# Reading a minibinder interface, side chain by side chain

The target is an IrrE N-terminal-like domain-containing protein from Bacteroides: MTSIKMTDIDPALALKILNVKLGSILKIAEEKYGIRDTSYSICGVSYTEEGFPHTWFPFLSSKVVGIRVMDICKNDINRGLYQLAHETIHCLCPHRGINANVLEEGLATHFSAEYMDQHEGQPDWHPAETDYKYVLALKCIKKALEIDPNIITKLVAKERNFVNITEDMILEVSPEFPRDLAKILTTDFYNYSWIELANKIE

The starting minibinder has 83 residues: MLEFSDEDYEKARSLVEQYKEEGELSIAEIFDALLLDPDDYSDEEVKEIAAHALISVHGFVKSGETDLGKLLTYFAFIREAYR

Predicted complex (target, then binder):
């Protein structure tokens, strides 16, 4: 083999490629949303048979976080890159035993779509195939950025851990920001009370 | 901040132009741009390294990115992973 084209890539190499891509994806995420909590080590990317990607904590007492992408990604590198980019946002400030809020999940979805468009040439690779809640969280983040394009960087300057951001913090850094949207963004993503309110946004 | 020589930029540009024109990349030219010697690697490792570089060039071209420094940064990550 003296040359290589995209159709020559062995699907079995996908995990190794994702592990190398993690470094550059993380750098891009830090440039956009602030330097990560470096007290955590990120141990790498592995597959899971669960029906969703996630972060995980291999040690009870050590600050180490890993990224798991769905094992179907071994045959779909774009899906692997999308899931990796999403989970990388959760690695900016890992939080064991505490659910992400709508802000964090919406931002992770937003970042992953932008990453695929801007860095992988895949503008149509987005969460249309995923859980409706992620689509709605993305809508909320897009609205937040329309209202105040600097809202994320302003918040991170005060609080690195997304789950510690409160409604009052949002209104402090962005006084014209709608309180209903601030409430949605700071709600536990798995407390589904935000969904009905978020469907009324617009 | 990573710094790259004029020769680094020219090799990256050549790969981008080759990919745009032909839809494929020479493995020898990939290794030259990565500053890696293919003789230091097994046949399987050569394919893996070439795939990494090709995916990075593909993404650079398809995204419309023009800052070759970003592509060279990806090449530096690849180089470090396989050194």

The site combines the target's N-terminal loop with a neighboring helical surface. Binder L25 and I27 make backbone hydrogen bonds to target I4 and T2. The binder's helix 3 lies across target M6, I9, L13 and I17, while helix 4 reaches target S24 and H119.

All structures and outcomes here are computed predictions, with no laboratory measurement behind them. Each design is built from the current lead, initially the starting sequence, and compared with it.

## 1. E24W

Is the effect of E24W on predicted affinity positive, negative, or null? Null. The binder's loop glutamate hydrogen-bonds to target S3 and rests against K5, whereas tryptophan simply leans on S3. Contacts elsewhere come and go, perhaps balancing out, and the starting design stays.

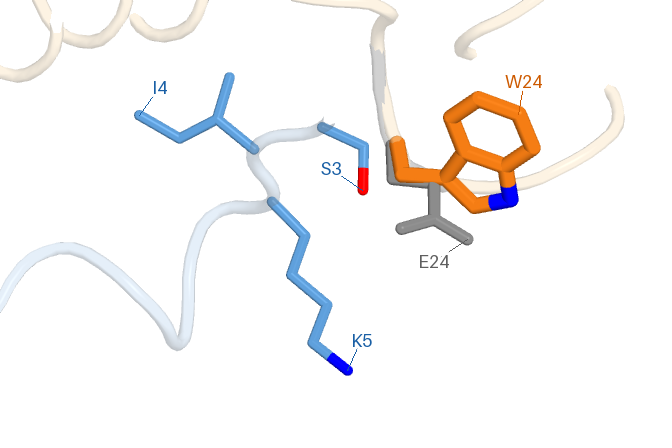
E24W beside target S3, I4 and K5, with the old binder overlaid on the new pose: old side chain gray, new one orange, target residues blue. Dashes in these pictures mark polar contacts in a single prediction; the text goes by what most predictions agree on, which may be fewer bonds.

## 2. L25Y, I27Q and A81W

True or false: L25Y, I27Q and A81W together would boost affinity. False; predicted affinity falls sharply. Binder L25 and I27 originally hold the target's N-terminal backbone, and A81 grazes target V20. The variant cannot be placed reliably. Losing I27's hydrophobic fit against target residues M1 through I4 may matter, but the three effects cannot be separated.

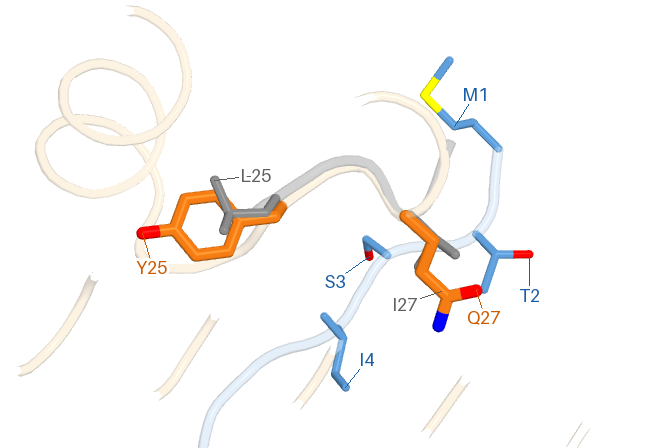
I27Q and L25Y beside target M1, T2, S3 and I4.

## 3. E48R

Would E48R bind better or worse than the current lead? Worse, according to the prediction. E48, on binder helix 3, touches target L13 and forms a salt bridge with K16. Arginine reverses the charge and could repel that lysine, although there is no dependable pose to confirm it.

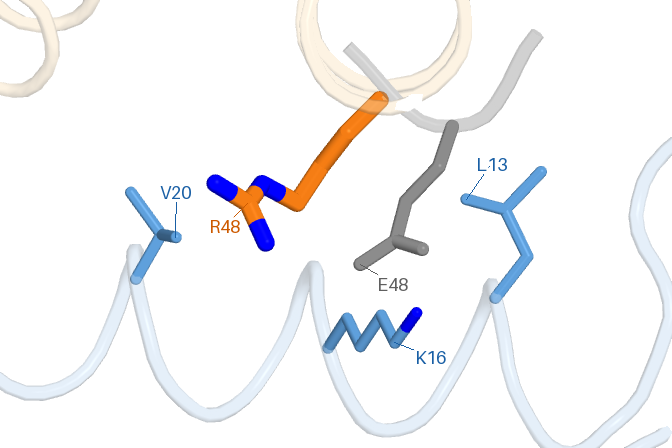
E48R near target L13, K16 and V20.

## 4. Y74I

Compare Y74I with the current lead: which binds more tightly? The prediction favors Y74I, which is carried forward. On binder helix 4, tyrosine touches target S24 and hydrogen-bonds to H119. Isoleucine instead sits against H119 and E120.

Binder K70 gains a salt bridge to target D117, and binder S63 a hydrogen bond to the backbone of target G121, while binder E48 loses its bridge to K16. The smaller side chain may let this end of the interface settle differently.

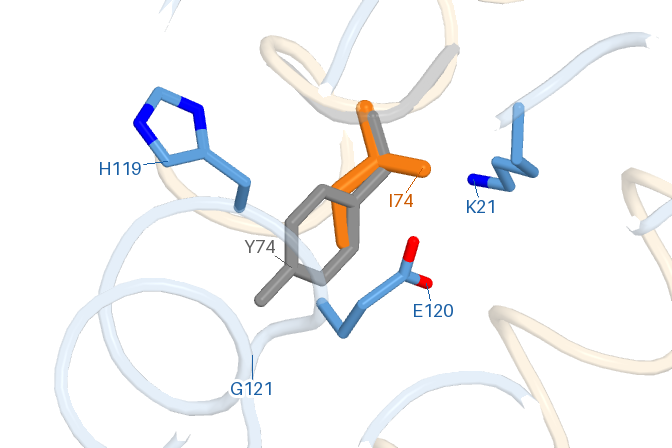
Y74I with target K21, H119, E120 and G121, the old binder overlaid on the new pose.

## 5. I55Y

Does I55Y have a positive, negative, or null effect on modelled affinity? Negative. From binder helix 3, isoleucine meets a hydrophobic cluster of target M6, I9, I17 and I77. Tyrosine gives up I9, reaches K21 and L81, and hydrogen-bonds to N78 and E120. Those bonds may not repay the cost of fitting a bulky ring and stripping water from its hydroxyl.

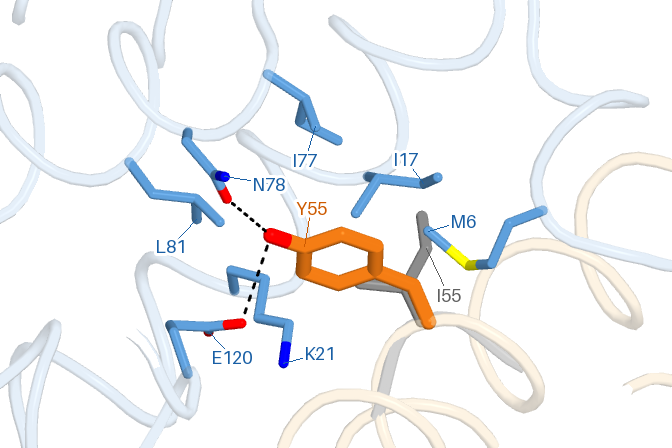
I55Y among target M6, I17, K21, I77, N78, L81 and E120, the old binder overlaid on the new pose.

## 6. H52F

True or false: H52F would strengthen binding. False; computed affinity goes down. Binder H52 spans target I17, V20 and K21 from helix 3. Phenylalanine misses V20, and binder Y82 and F77 lose touch with target V20 and H119, respectively. Histidine's smaller, polar ring may better suit a surface bordered by lysine.

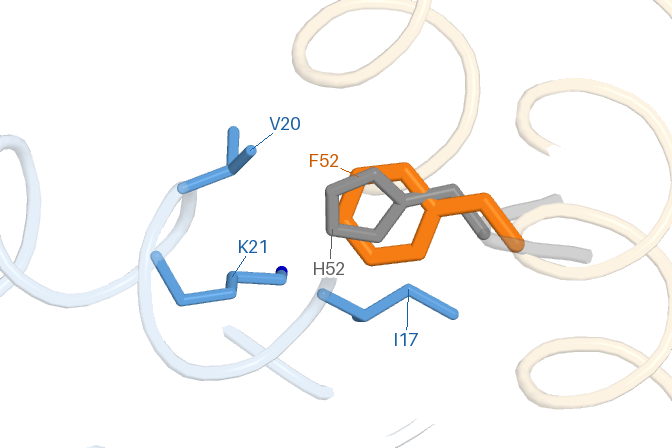
H52F against target I17, V20 and K21.

## 7. E48H

Would E48H bind better or worse than the current lead? Far worse, by prediction. Here binder E48 rests only on target L13, and histidine keeps that contact while adding a hydrogen bond to K16. The contacts alone do not explain the drop. A negative charge near the target's lysine may help even without a direct salt bridge.

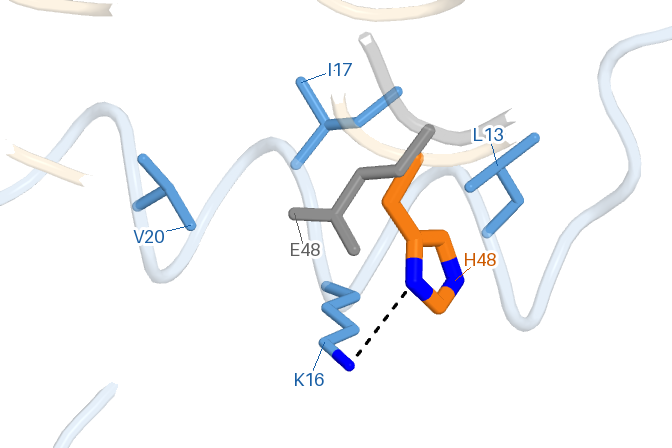
E48H with target L13, K16, I17 and V20.

## 8. S26Y

Which is expected to bind more tightly, S26Y or the current lead? The lead, by a wide margin. Binder S26 only brushes target T2 and S3, but it lies between the two residues that pair with the target's backbone. With tyrosine, no trustworthy pose emerges. A large ring may crowd that pairing.

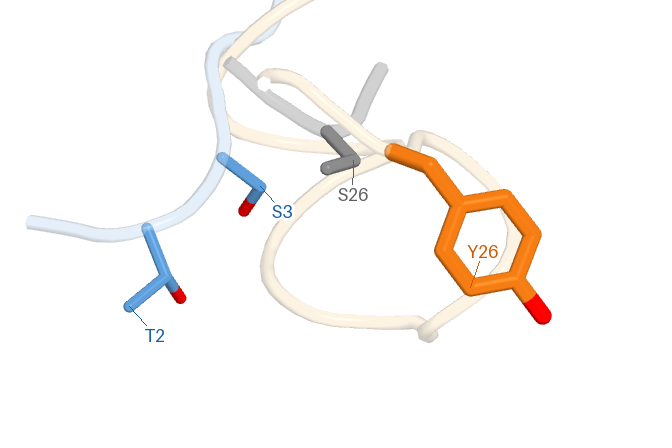
S26Y beside target T2 and S3, the variant overlaid on the earlier design's pose.

## 9. K47L

Is K47L positive, negative, or null for predicted affinity? Null. At this helix 3 position, both lysine and leucine lie against target L13. Lysine's long carbon stem can supply hydrophobic contact too, which may explain the tie. The lead keeps K47.

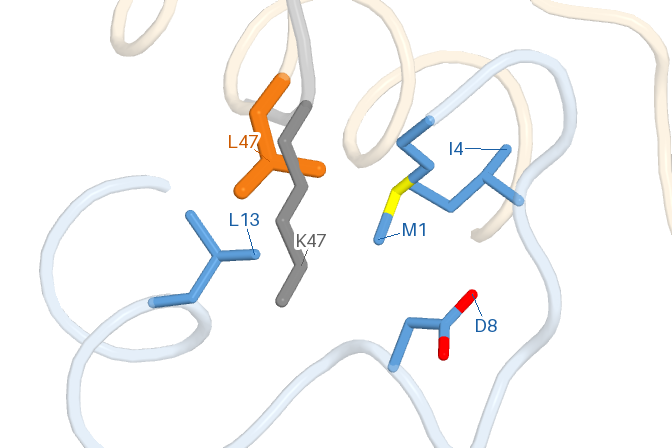
K47L near target M1, I4, D8 and L13.

## 10. G23S, K47G and E48Q

True or false: combining G23S, K47G and E48Q would raise affinity. False; modelled affinity drops steeply. Binder loop position 23 skims target K5 either way. Glycine at 47 abandons target L13, while Q48 touches L13 and K16 but carries no charge. Binder S63 also loses its hydrogen bond to target G121. A more flexible helix and the missing charge are both plausible causes.

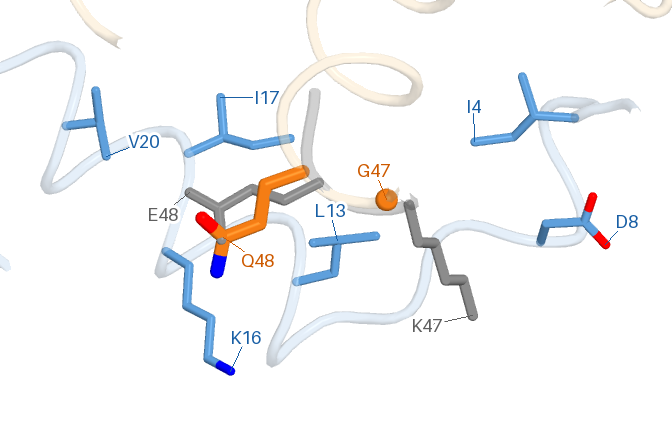
E48Q and K47G with target I4, D8, L13, K16, I17 and V20.

## 11. K47L, I74P and F77N

Would a design with K47L, I74P and F77N bind better or worse than the current lead? Better in the prediction, so all three substitutions carry forward. L47 still meets target L13, and P74 keeps target H119 and E120. N77 exchanges phenylalanine's contact with H119 for glancing ones with target S24, I28 and H119.

Nearby, binder K70 and T73 gain contacts with target G121 and H119, though binder I55 loses target M6. Since K47L alone is neutral, the helix 4 pair seems the likelier source of the gain, but neither member is tested separately.

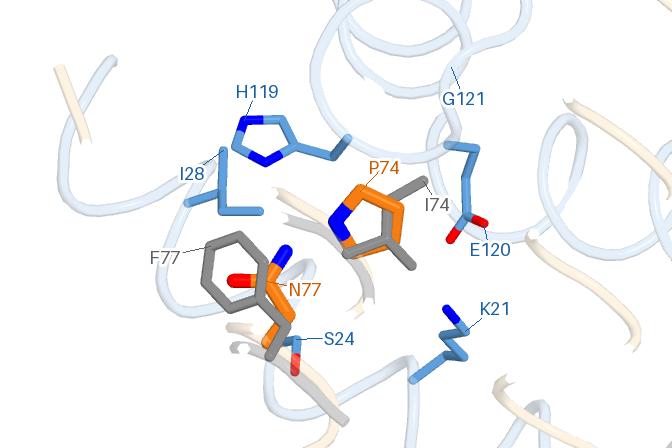
I74P and F77N with target K21, S24, I28, H119, E120 and G121.

## 12. K70D

Compare K70D with the current lead: which has the higher computed affinity? The lead, by far. Binder K70, on helix 4, forms a salt bridge with target D117 and touches G121. Aspartate makes no lasting target contact, and binder T73 loses target H119. Replacing a long, positive side chain with a short, negative one probably turns attraction into repulsion.

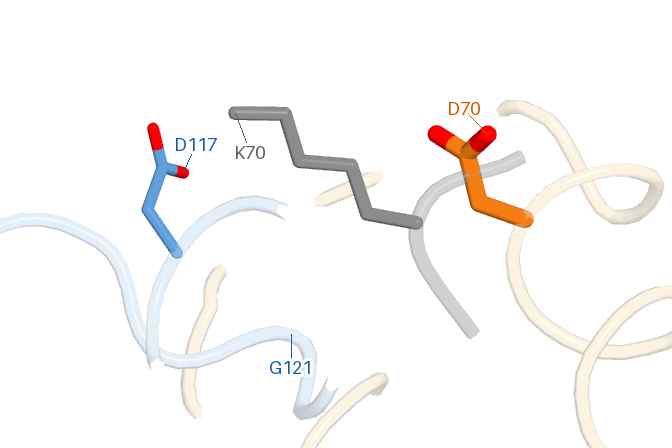
K70D near target D117 and G121.

## 13. I30Y, L54F and S56K

Is the joint effect of I30Y, L54F and S56K positive, negative, or null? Strongly negative for predicted affinity. Binder L54 nestles against target I4, K5 and M6. The other two are marginal, with I30 near target I4 and S56 near target K21 and E120. All three side chains grow, so crowding is plausible, but the variant's placement is too uncertain to show it and no single substitution can be blamed.

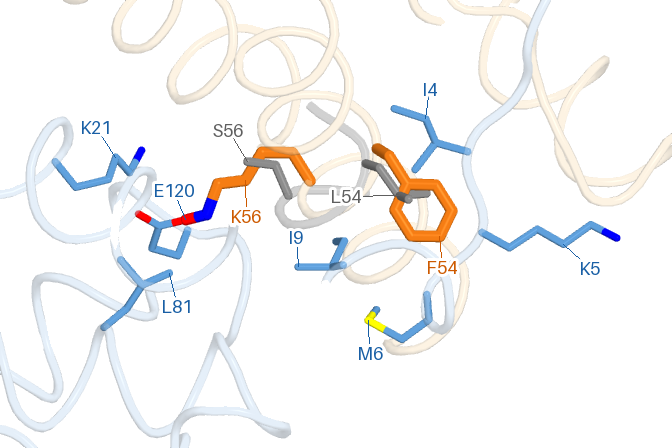
L54F and S56K with target I4, K5, M6, I9, K21, L81 and E120.

## 14. L47K

True or false: L47K would boost affinity. True, predicted affinity goes up, and lysine returns to the lead. It keeps leucine's contact with target L13, adds M1, and hydrogen-bonds to the backbone of D8, which leucine's side chain cannot do. The same two residues tie in design 9, so their relative value appears to depend on the rest of the binder.

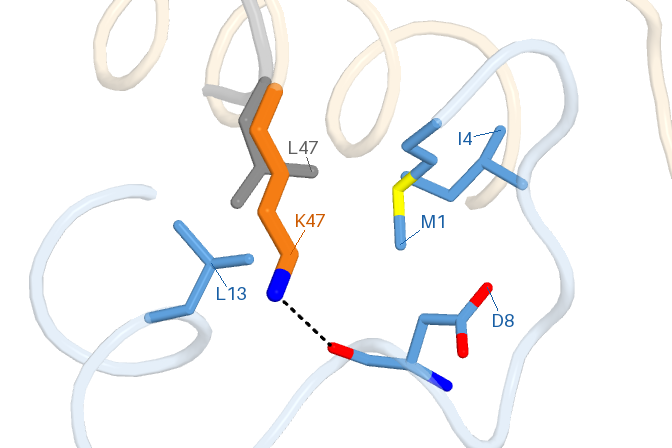
L47K near target M1, I4, D8 and L13.

## 15. S26Q

Would S26Q bind better or worse than the current lead? It is expected to bind worse. Like serine, glutamine makes only faint contact with target T2 and S3, but binder K47 loses its hydrogen bond to target D8. The local contacts explain little, though together with S26Y this suggests that the loop prefers a small residue.

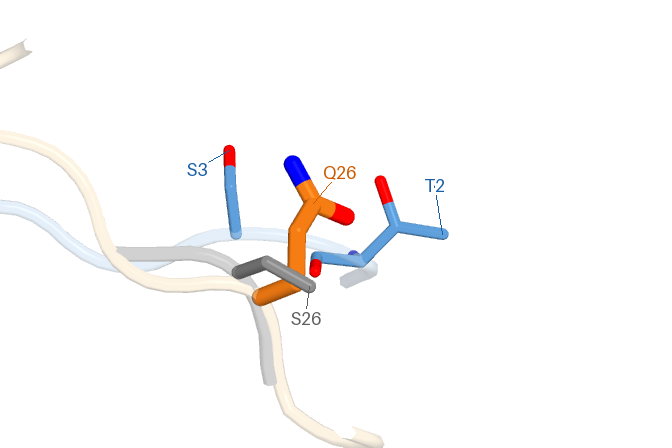
S26Q beside target T2 and S3.

## 16. N77Y

Between N77Y and the current lead, which binds more tightly? N77Y does in the model, and it becomes the lead. Asparagine hardly reaches target S24 and H119 from helix 4, whereas tyrosine lies against I28 and H119 and hydrogen-bonds to the histidine. A ring with a polar tip seems to suit this mixed surface.

Elsewhere, binder I55 gains a backbone hydrogen bond to target N78, while binder E44 loses a salt bridge to K16 and P74 loses contact with H119.

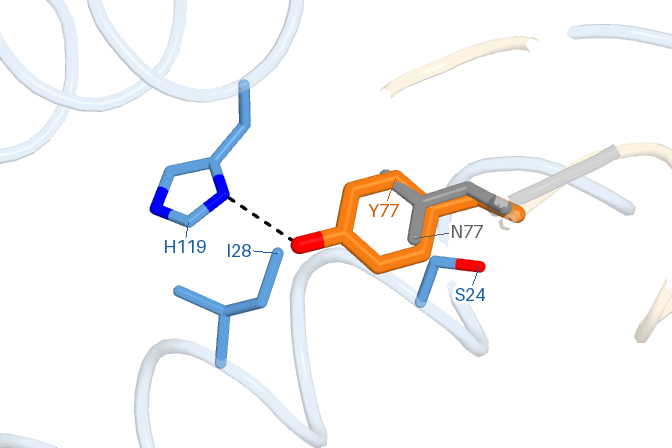
N77Y with target S24, I28 and H119.

## 17. A50S

Is the effect of A50S on computed affinity positive, negative, or null? Negative. Both residues touch target I4 from binder helix 3, but serine brings a hydroxyl to a hydrophobic partner, probably a poorer match. Binder Y77 picks up target S24, while I55 loses its bond to target N78 and P74 its contact with target E120.

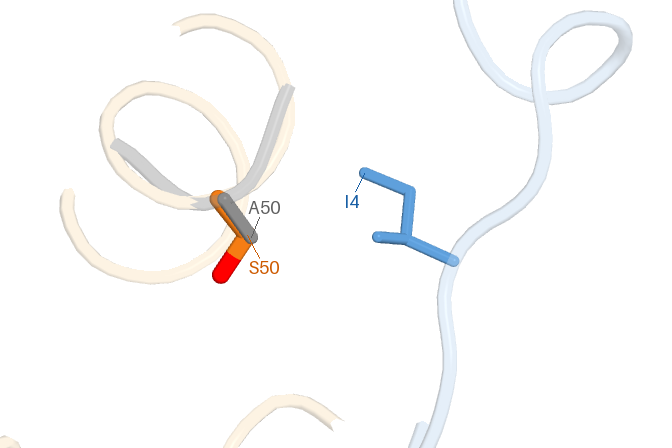
A50S against target I4.

## 18. E48Y

True or false: E48Y would improve affinity. False; the prediction is much weaker binding. In the current lead, binder E48 again forms a salt bridge with target K16. Tyrosine retains only the L13 contact, and the binder's hydrogen bonds to target D8 and N78 disappear. Binder E44 takes up a bridge to K16, apparently without making up the loss.

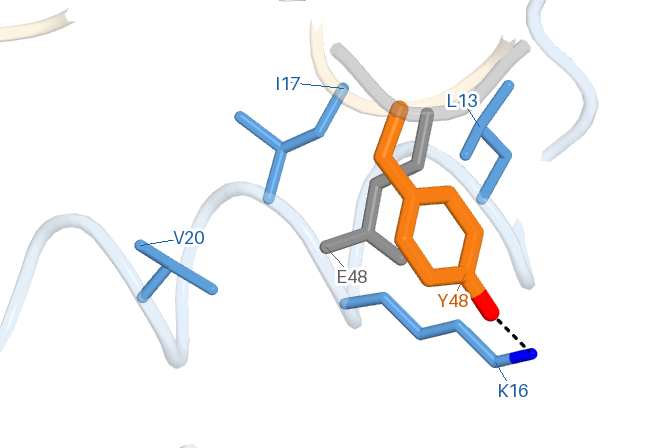
E48Y with target L13, K16, I17 and V20.

## What this target wants from a binder

The best overall is design 16: MLEFSDEDYEKARSLVEQYKEEGELSIAEIFDALLLDPDDYSDEEVKEIAAHALISVHGFVKSGETDLGKLLTPFAYIREAYR

It differs from the start by Y74P and F77Y. It is predicted to bind far better, and its interface is modelled with confidence.

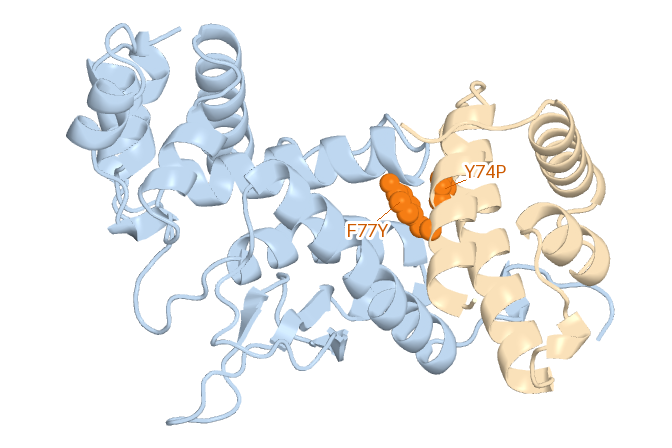
The final complex, with the target pale blue, the binder pale orange, and side chains that differ from the start as orange spheres.

At the target's N-terminus, the predictions favor backbone pairing through binder L25 and I27, with a small serine between them. Binder position 24 is more forgiving, tolerating tryptophan.

Along binder helix 3, they favor aliphatic A50, L54 and I55 against the hydrophobic surface around target I4, M6, I9 and I17, with H52 beside target V20. Binder K47 can reach the backbone of target D8, and E48 supplies a negative charge near target K16. Every design that replaces this glutamate fares worse.

On binder helix 4, they favor positive K70 opposite target D117, a compact nonpolar residue at 74 beside target E120, and tyrosine at 77 against target I28 and H119.

The changes to avoid, by these predictions, are charge reversal at binder 48 or 70, extra bulk at 26, a hydroxyl at 50, phenylalanine at 52 and tyrosine at 55. As I55Y and E48H show, a design can gain a hydrogen bond and still lose predicted affinity.